Researcher: The target is an IrrE N-terminal-like domain-containing protein from Pseudomonadota.

Target sequence: MNIQSIDRSKWSEPTALGFSRGEVSAFASNIATKLGYAPGEALEPLVERLGGVIEYGDDMDQSESGSIRIFPGGFKIYISMDTSPLRDRFTTAHELGHYVLHYLYANQHRNANIQYLRAQRYGSGPAENEANWFAAAFLMPGDKFRAKFDEFKDSSNRDLRLADFFKVSQQAASIRAKSLSLE

Starting minibinder: MKEELILFIDGKEIEATIFLVEILNEEEKILFAFDKDGNFYRVEAYKDKENYKDVKAIITKINR

Co-folded model of the target and the binder:
């Protein structure tokens, strides 16, 4: 009898760790640095370094956003073909947040004993907030964002230049600036 | 928290710092580590119950 046969069909859903935005942001920025991520770089190599894969195309999930399926030793991030590249980057980082926070950290530090985790489509709630905070801080590390904000602060198109440098949407850059109390 | 690994690759000792751990079961872990030069390592570690001093590892080094 294969030990996984019954539990393969029972996917856990993310449970929030209860971290503050600041705590998630510091953790995400640290992980990005240790993975060798530079702002604007492609995320696919980083996902592969962690043992995952990004799949583009049909998603059995009816969501317009991406999803992730995590299993022992690997994970798959699903990205819809009907999205923009910048949205895909943020969605990818969001799903990495679930992998790092709600799977790796939960098992290592909270004894969650999760073997299969699925996060799909958009949602609201503490775990989704944590994944969003992770994504923002992973893509826009606080120190580098502050430096670029200061560099562009007198530009008439500041948010566009920030978005272009970090390869995020202007909305994401604007939200990040507010979250760091720069506006 | 900082945890260190000593990896033996091509007859050389490499000290790496663990920053993420995936617990697969009681006997298997995946360790994610980096060294002082910025090289990344994904280490599949296995506990050998018949020989407590032996840990089998599969090391993937990724140069940046």
């Amino acid at each position: 009898m294969n030990i996984q046969s019954i539990d393969r069909s029972k996917w856990s859903e993310p449970t929030a760790l209860g971290f503050s935005r600041g705590e998630v942001s510091a953790f995400a920025s640290n992980i990005a640095t240790k993975l060798g991520y530079a702002p604007g770089e492609a995320l696919e190599p980083l996902v592969e370094r962690l043992g995952g894969v990004i799949e583009y195309g049909d998603d059995m999930d009816q969501s317009e956003s991406g999803s992730i399926r995590i299993f022992p030793g690997g994970f798959k991030i699903y990205i819809s073909m009907d999205t923009s590249p910048l949205r895909d980057r943020f969605t990818t980082a969001h799903e990495l947040g679930h992998y790092v926070l709600h799977y790796l950290y939960a098992n290592q530090h909270r004894n969650a004993n999760i073997q299969y985790l699925r996060a799909q489509r958009y949602g609201s709630g503490p775990a989704e907030n944590e994944a969003n905070w992770f994504a923002a801080a992973f893509l826009m590390p606080g120190d580098k964002f502050r430096a670029k904000f200061d560099e562009f602060k007198d530009s008439s198109n500041r948010d566009l230049r920030l978005a272009d440098f970090f390869k995020v949407s202007q909305q994401a850059a604007s939200i990040r600036a507010k979250s760091l109390s720069l506006e | 928290m900082k945890e260190e690994l000593i990896l033996f690759i091509d007859g050389k000792e490499i000290e790496a710092t663990i920053f993420l751990v995936e617990i697969l079961n009681e006997e298997e872990k995946i360790l994610f580590a980096f060294d002082k030069d910025g090289n990344f390592y994904r280490v599949e570690a296995y506990k050998d119950k018949e020989n407590y001093k032996d840990v089998k590892a599969i090391i993937t080094k990724i140069n940046r």

Modeller: All structures and outcomes here are computed predictions, untested by experiment.

Researcher: Does the binder swap F40I help or hurt predicted binding?

Modeller: It hurts greatly. Binder Phe40 rests against target Leu35 and Arg49; with isoleucine, no reliable complex emerges. The smaller, branched side chain probably cannot cover that surface.

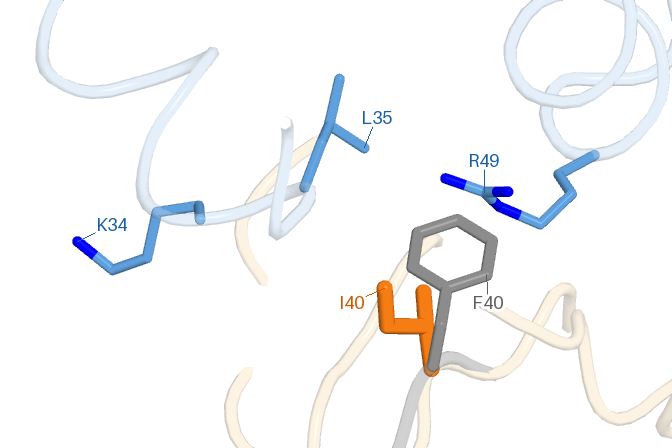
F40I with target Lys34, Leu35 and Arg49, showing the old side chain gray, the new orange and target residues blue. The close-ups each come from a single predicted structure, whose polar contacts are dashed; the description keeps to bonds found in a majority of the models.

Researcher: Suppose K2E and N51G are present. Is the predicted binder poorer?

Modeller: No, better, and this becomes the reference for later steps. Binder Lys2 has no lasting contact, whereas Glu2 forms a salt bridge with target Lys34. Binder position 51 stays unengaged, while Thr60 gains contact with target Arg49. The charge pairing may help, but neither swap is isolated.

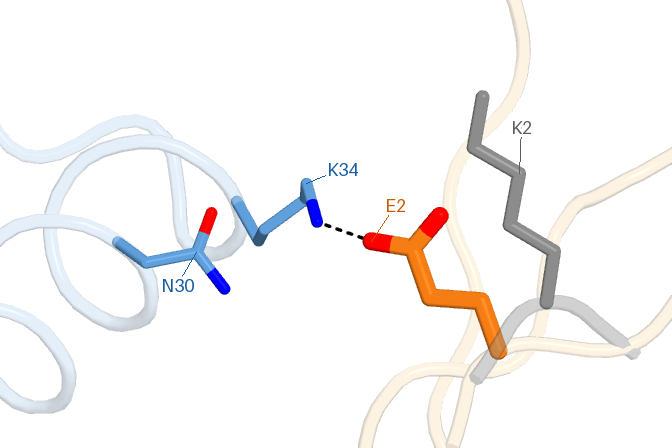
K2E with target Asn30 and Lys34.

Researcher: Where does E2R with F40V fall: stronger, weaker or unchanged?

Modeller: Predicted far weaker. Binder Arg2 loses the salt bridge, and Val40 only grazes target Lys34 and Leu35, giving up the ring's packing against target Leu35 and Arg49. Either loss could matter.

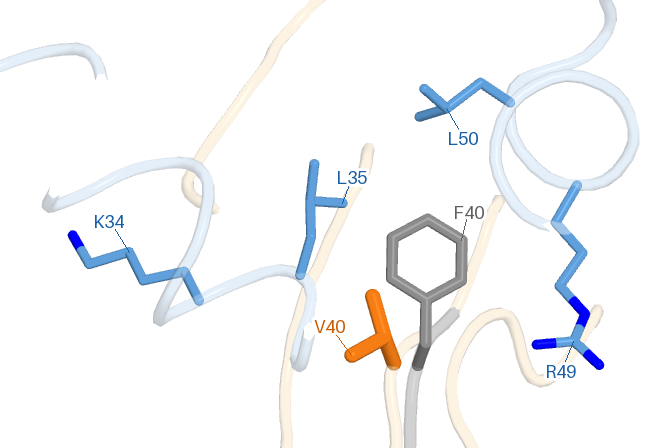
F40V with target Lys34, Leu35, Arg49 and Leu50.

Researcher: Is E22F expected to enhance affinity, reduce it or be neutral?

Modeller: To reduce it sharply. Binder Glu22 hydrogen-bonds to the target's Gly73 backbone, Tyr99 and Tyr103. Phenylalanine cannot make those bonds, which may explain why no dependable pose appears.

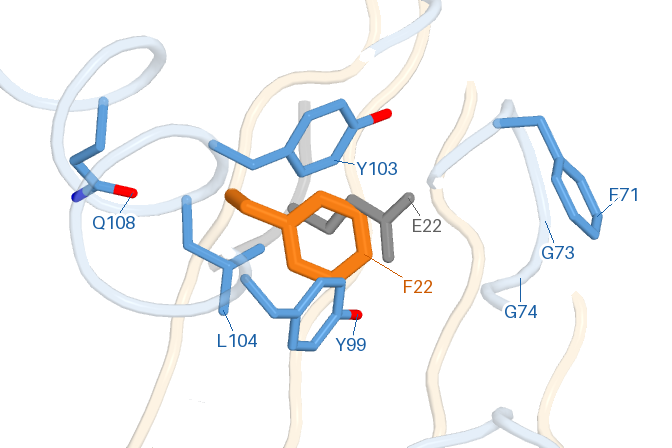
E22F with target Gly73, Tyr99, Tyr103 and Leu104.

Researcher: Does R42F improve modelled recognition of the target?

Modeller: No, it worsens greatly, leaving the binder's placement uncertain. Binder Arg42 donates a hydrogen bond to the target's Gly73 backbone, a likely anchor that a phenyl ring cannot supply.

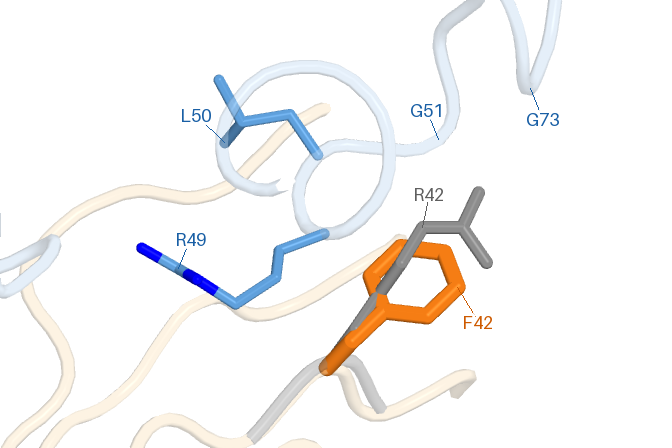
R42F overlaid on the reference pose, with target Arg49, Leu50, Gly51 and Gly73.

Researcher: Does V21Q help or hurt?

Modeller: It hurts predicted binding. Both side chains lie against target Gln108, but binder Ile62 loses contact with target Arg49. Valine's preference for strands may help hold the binding face in shape.

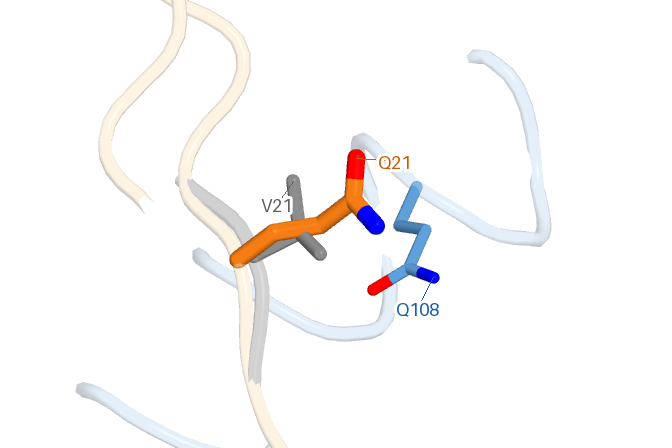
V21Q with target Gln108.

Researcher: Would F19V with L20K make a poorer binder?

Modeller: Yes, much poorer in prediction, with no trustworthy pose. Binder Phe19 covers target Ile31, Lys34 and Leu35, while binder Leu20 meets target Ile31, Val100 and Leu104. Shrinking one and charging the other plausibly spoils this largely hydrophobic patch, though their effects cannot be separated.

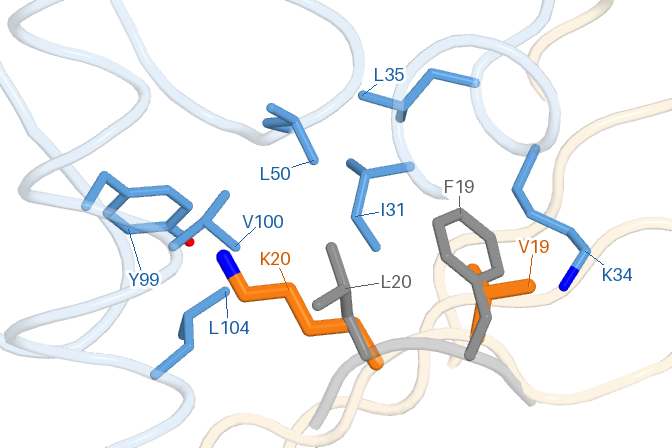
F19V and L20K overlaid on the reference pose, with target Ile31, Leu35, Val100 and Leu104.

Researcher: Is V21T with F32L stronger, weaker or unchanged?

Modeller: Computed to be far weaker, without a settled placement. In the reference, binder Val21 touches target Gln108 and binder Phe32 touches target Leu50. Threonine adds polarity and leucine offers less surface; either could be responsible.

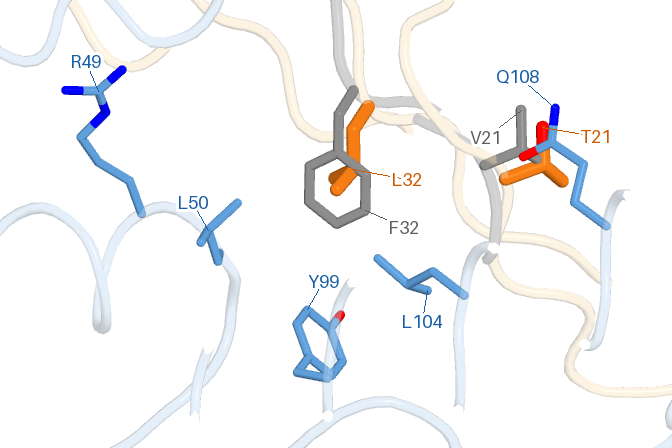
V21T and F32L with target Leu50 and Gln108.

Researcher: How would you classify F19H with E22D?

Modeller: As strongly reducing predicted affinity; no convincing complex forms. Histidine is more polar than binder Phe19, which faces target Ile31 and Leu35. Aspartate may be too short for binder Glu22's hydrogen bonds. The pairing leaves the cause open.

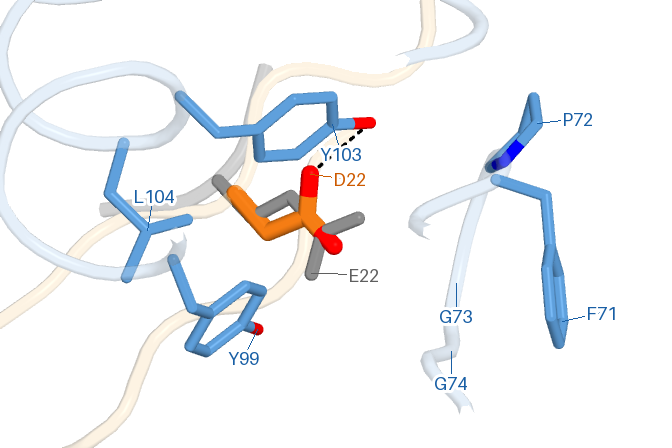
E22D with target Gly73, Tyr99 and Tyr103.

Researcher: Does D54A improve recognition?

Modeller: Yes, predicted recognition improves, and the swap joins the reference. Neither aspartate nor alanine at this binder strand position steadily touches the target, so contacts don't explain the gain.

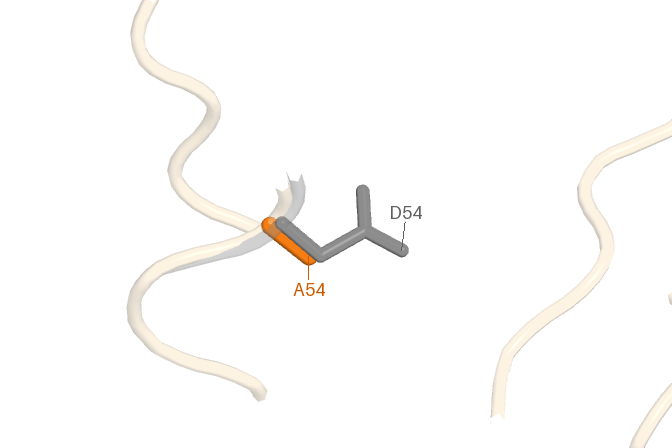
D54A, with no target residue near enough to draw.

Researcher: Does L24V help or hurt?

Modeller: Neither; predicted binding is about the same, and the reference keeps leucine. Binder Leu24, in a loop, leans on target Pro72, while valine only brushes target Pro72 and Gln115. Close packing here seems dispensable.

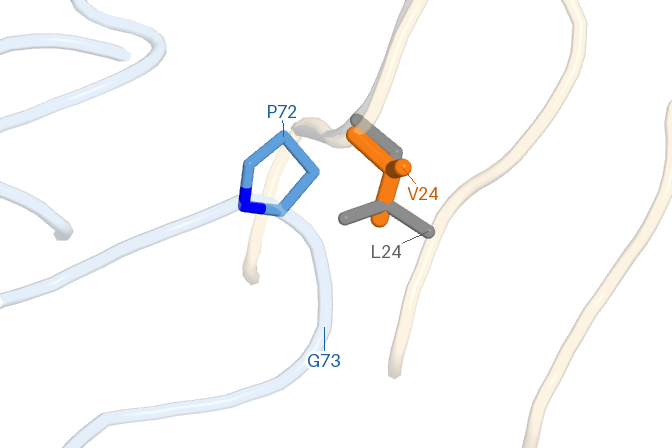
L24V with target Pro72 and Gly73.

Researcher: Suppose the binder carries R42S. Is it poorer?

Modeller: Yes, far poorer as modelled, with no reliable pose. Serine can donate a hydrogen bond, but probably cannot reach the target's Gly73 backbone as arginine does.

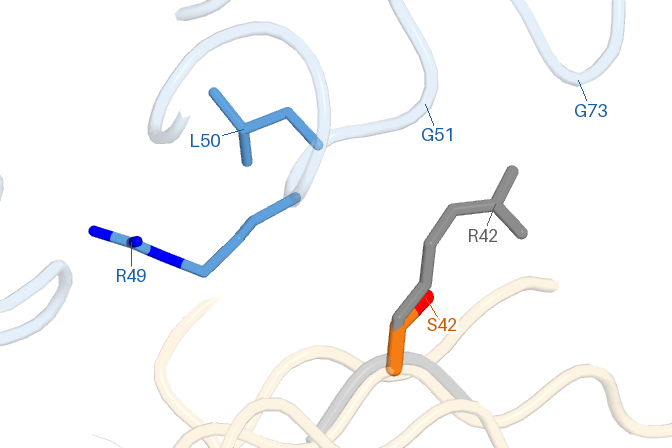
R42S overlaid on the reference pose, with target Leu50, Gly51 and Gly73.

Researcher: Which bin suits R42Y with I62E: stronger, weaker or unchanged?

Modeller: Predicted much weaker, with the docking unresolved. Tyrosine replaces the arginine that bonds to target Gly73, and glutamate puts charge where binder Ile62 nestles against target Gly36 and Arg49. Earlier steps make losing arginine a likely cause, but I62E's share is unknown.

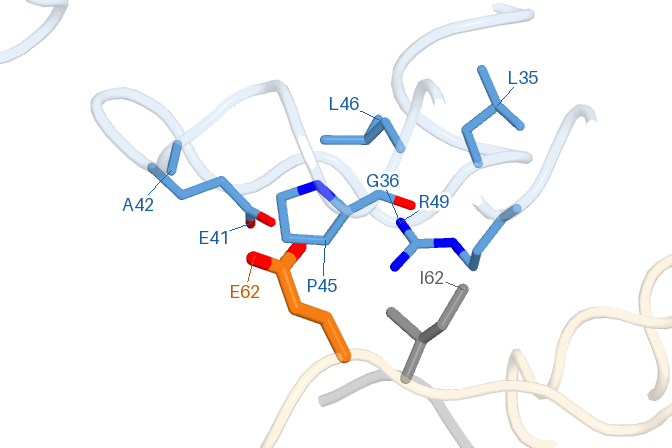
I62E overlaid on the reference pose, with target Gly36, Glu41 and Arg49.

Researcher: Is F32L with F34P enhancing, reducing or neutral for computed affinity?

Modeller: Strongly reducing, and no clear binding arrangement remains. Binder Phe32 and Phe34 contact target Leu50 and Lys34 respectively. Both rings go, and proline may distort their strand. F32L appears in two unfavorable pairs, but never alone.

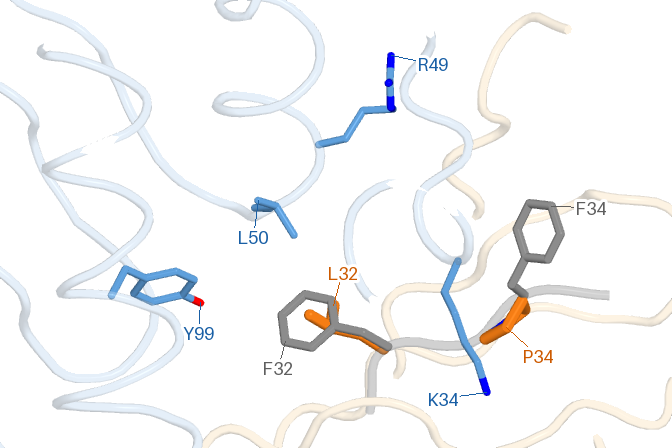
F32L and F34P with target Lys34, Arg49, Leu50 and Tyr99.

Researcher: Does T60D with I62Q give better recognition?

Modeller: No, predicted recognition worsens. Binder Asp60 keeps threonine's contact with target Arg49 and adds a salt bridge, but binder Gln62 loses isoleucine's packing against target Gly36 and Arg49. An exposed charge pair may not repay the lost nonpolar contact.

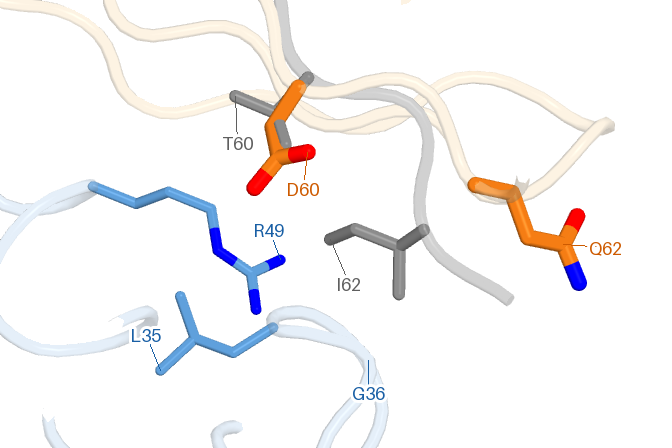
T60D and I62Q with target Leu35, Gly36 and Arg49.

Researcher: Does L5S hurt or help?

Modeller: It helps predicted binding and enters the reference. Neither residue at this strand position holds a target contact. Elsewhere, binder Met1 gains target Phe27, and binder Arg42 adds a hydrogen bond to the target's Leu50 backbone and packing against its Gly51. Binder Ile23 loses target Asn107. The benefit looks indirect, perhaps from a small shift in seating.

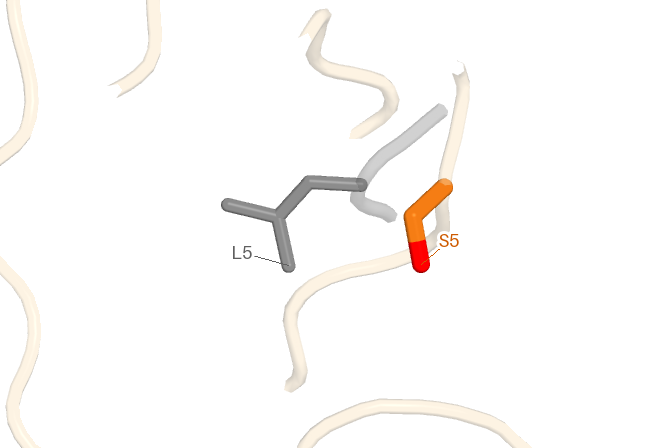
L5S, with no target residue near enough to draw.

Researcher: Would F19E leave the binder poorer?

Modeller: Yes, predicted to be far poorer. Binder Glu19 forms a salt bridge with target Lys34 but loses the ring's contacts with target Ile31 and Leu35. Binder Leu20 also parts from target Ile31. Although binder Leu20 and Phe34 pick up target Leu35, hydrophobic coverage at position 19 seems worth more than charge pairing.

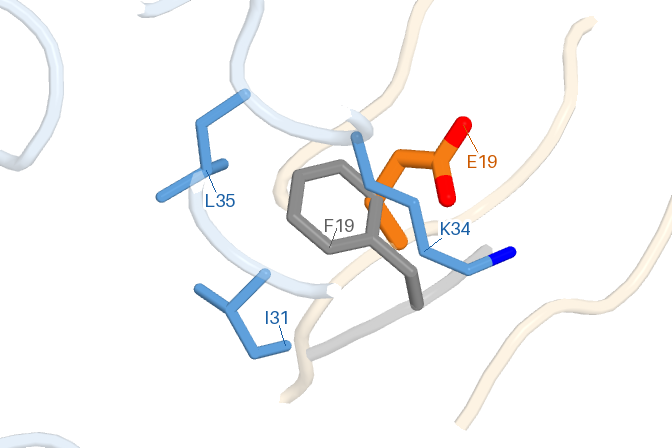
F19E with target Ile31, Lys34 and Leu35.

Researcher: Is E22Q stronger, weaker or unchanged?

Modeller: About unchanged in prediction, so the reference keeps glutamate. Both side chains sit against target Tyr103 and Leu104. Hydrogen bonds move from the target's Gly73 backbone and Tyr103 to its Phe71 backbone and Tyr99, suggesting that length and polarity matter more than charge.

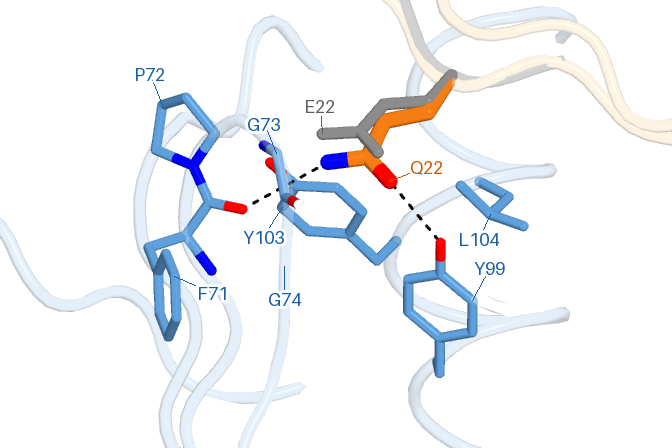
E22Q with target Phe71, Gly73, Tyr99 and Tyr103.

Researcher: Which design is best overall?

Modeller: The one carrying K2E, L5S, N51G and D54A. It is predicted to bind far better than the start, with a confidently modelled interface.

Final sequence: MEEESILFIDGKEIEATIFLVEILNEEEKILFAFDKDGNFYRVEAYKDKEGYKAVKAIITKINR

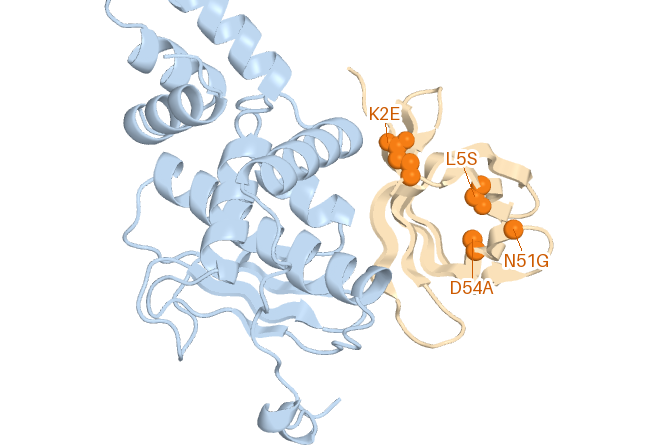
The final complex, with the target pale blue, the binder pale orange and side chains differing from the start as orange spheres.

Researcher: What does this target want from a binder?

Modeller: The predictions favor hydrophobic strands laid against the target's helices: aromatic rings at binder positions 19 and 40, covering target Ile31, Leu35 and Arg49, and valine at 21. Binder Leu20, Phe32, Phe34 and Ile62 extend that surface, though their evidence comes only from paired swaps.

Near the target's Gly73 loop, they favor polar side chains with reach: arginine at binder position 42, and glutamate or glutamine at 22. Binder Glu2 may help by pairing with target Lys34, and Ser5 and Ala54 are favored without direct contact.

They argue against shrinking the central rings, putting a phenyl ring in place of the hydrogen-bonding side chains, or trading hydrophobic packing for a salt bridge.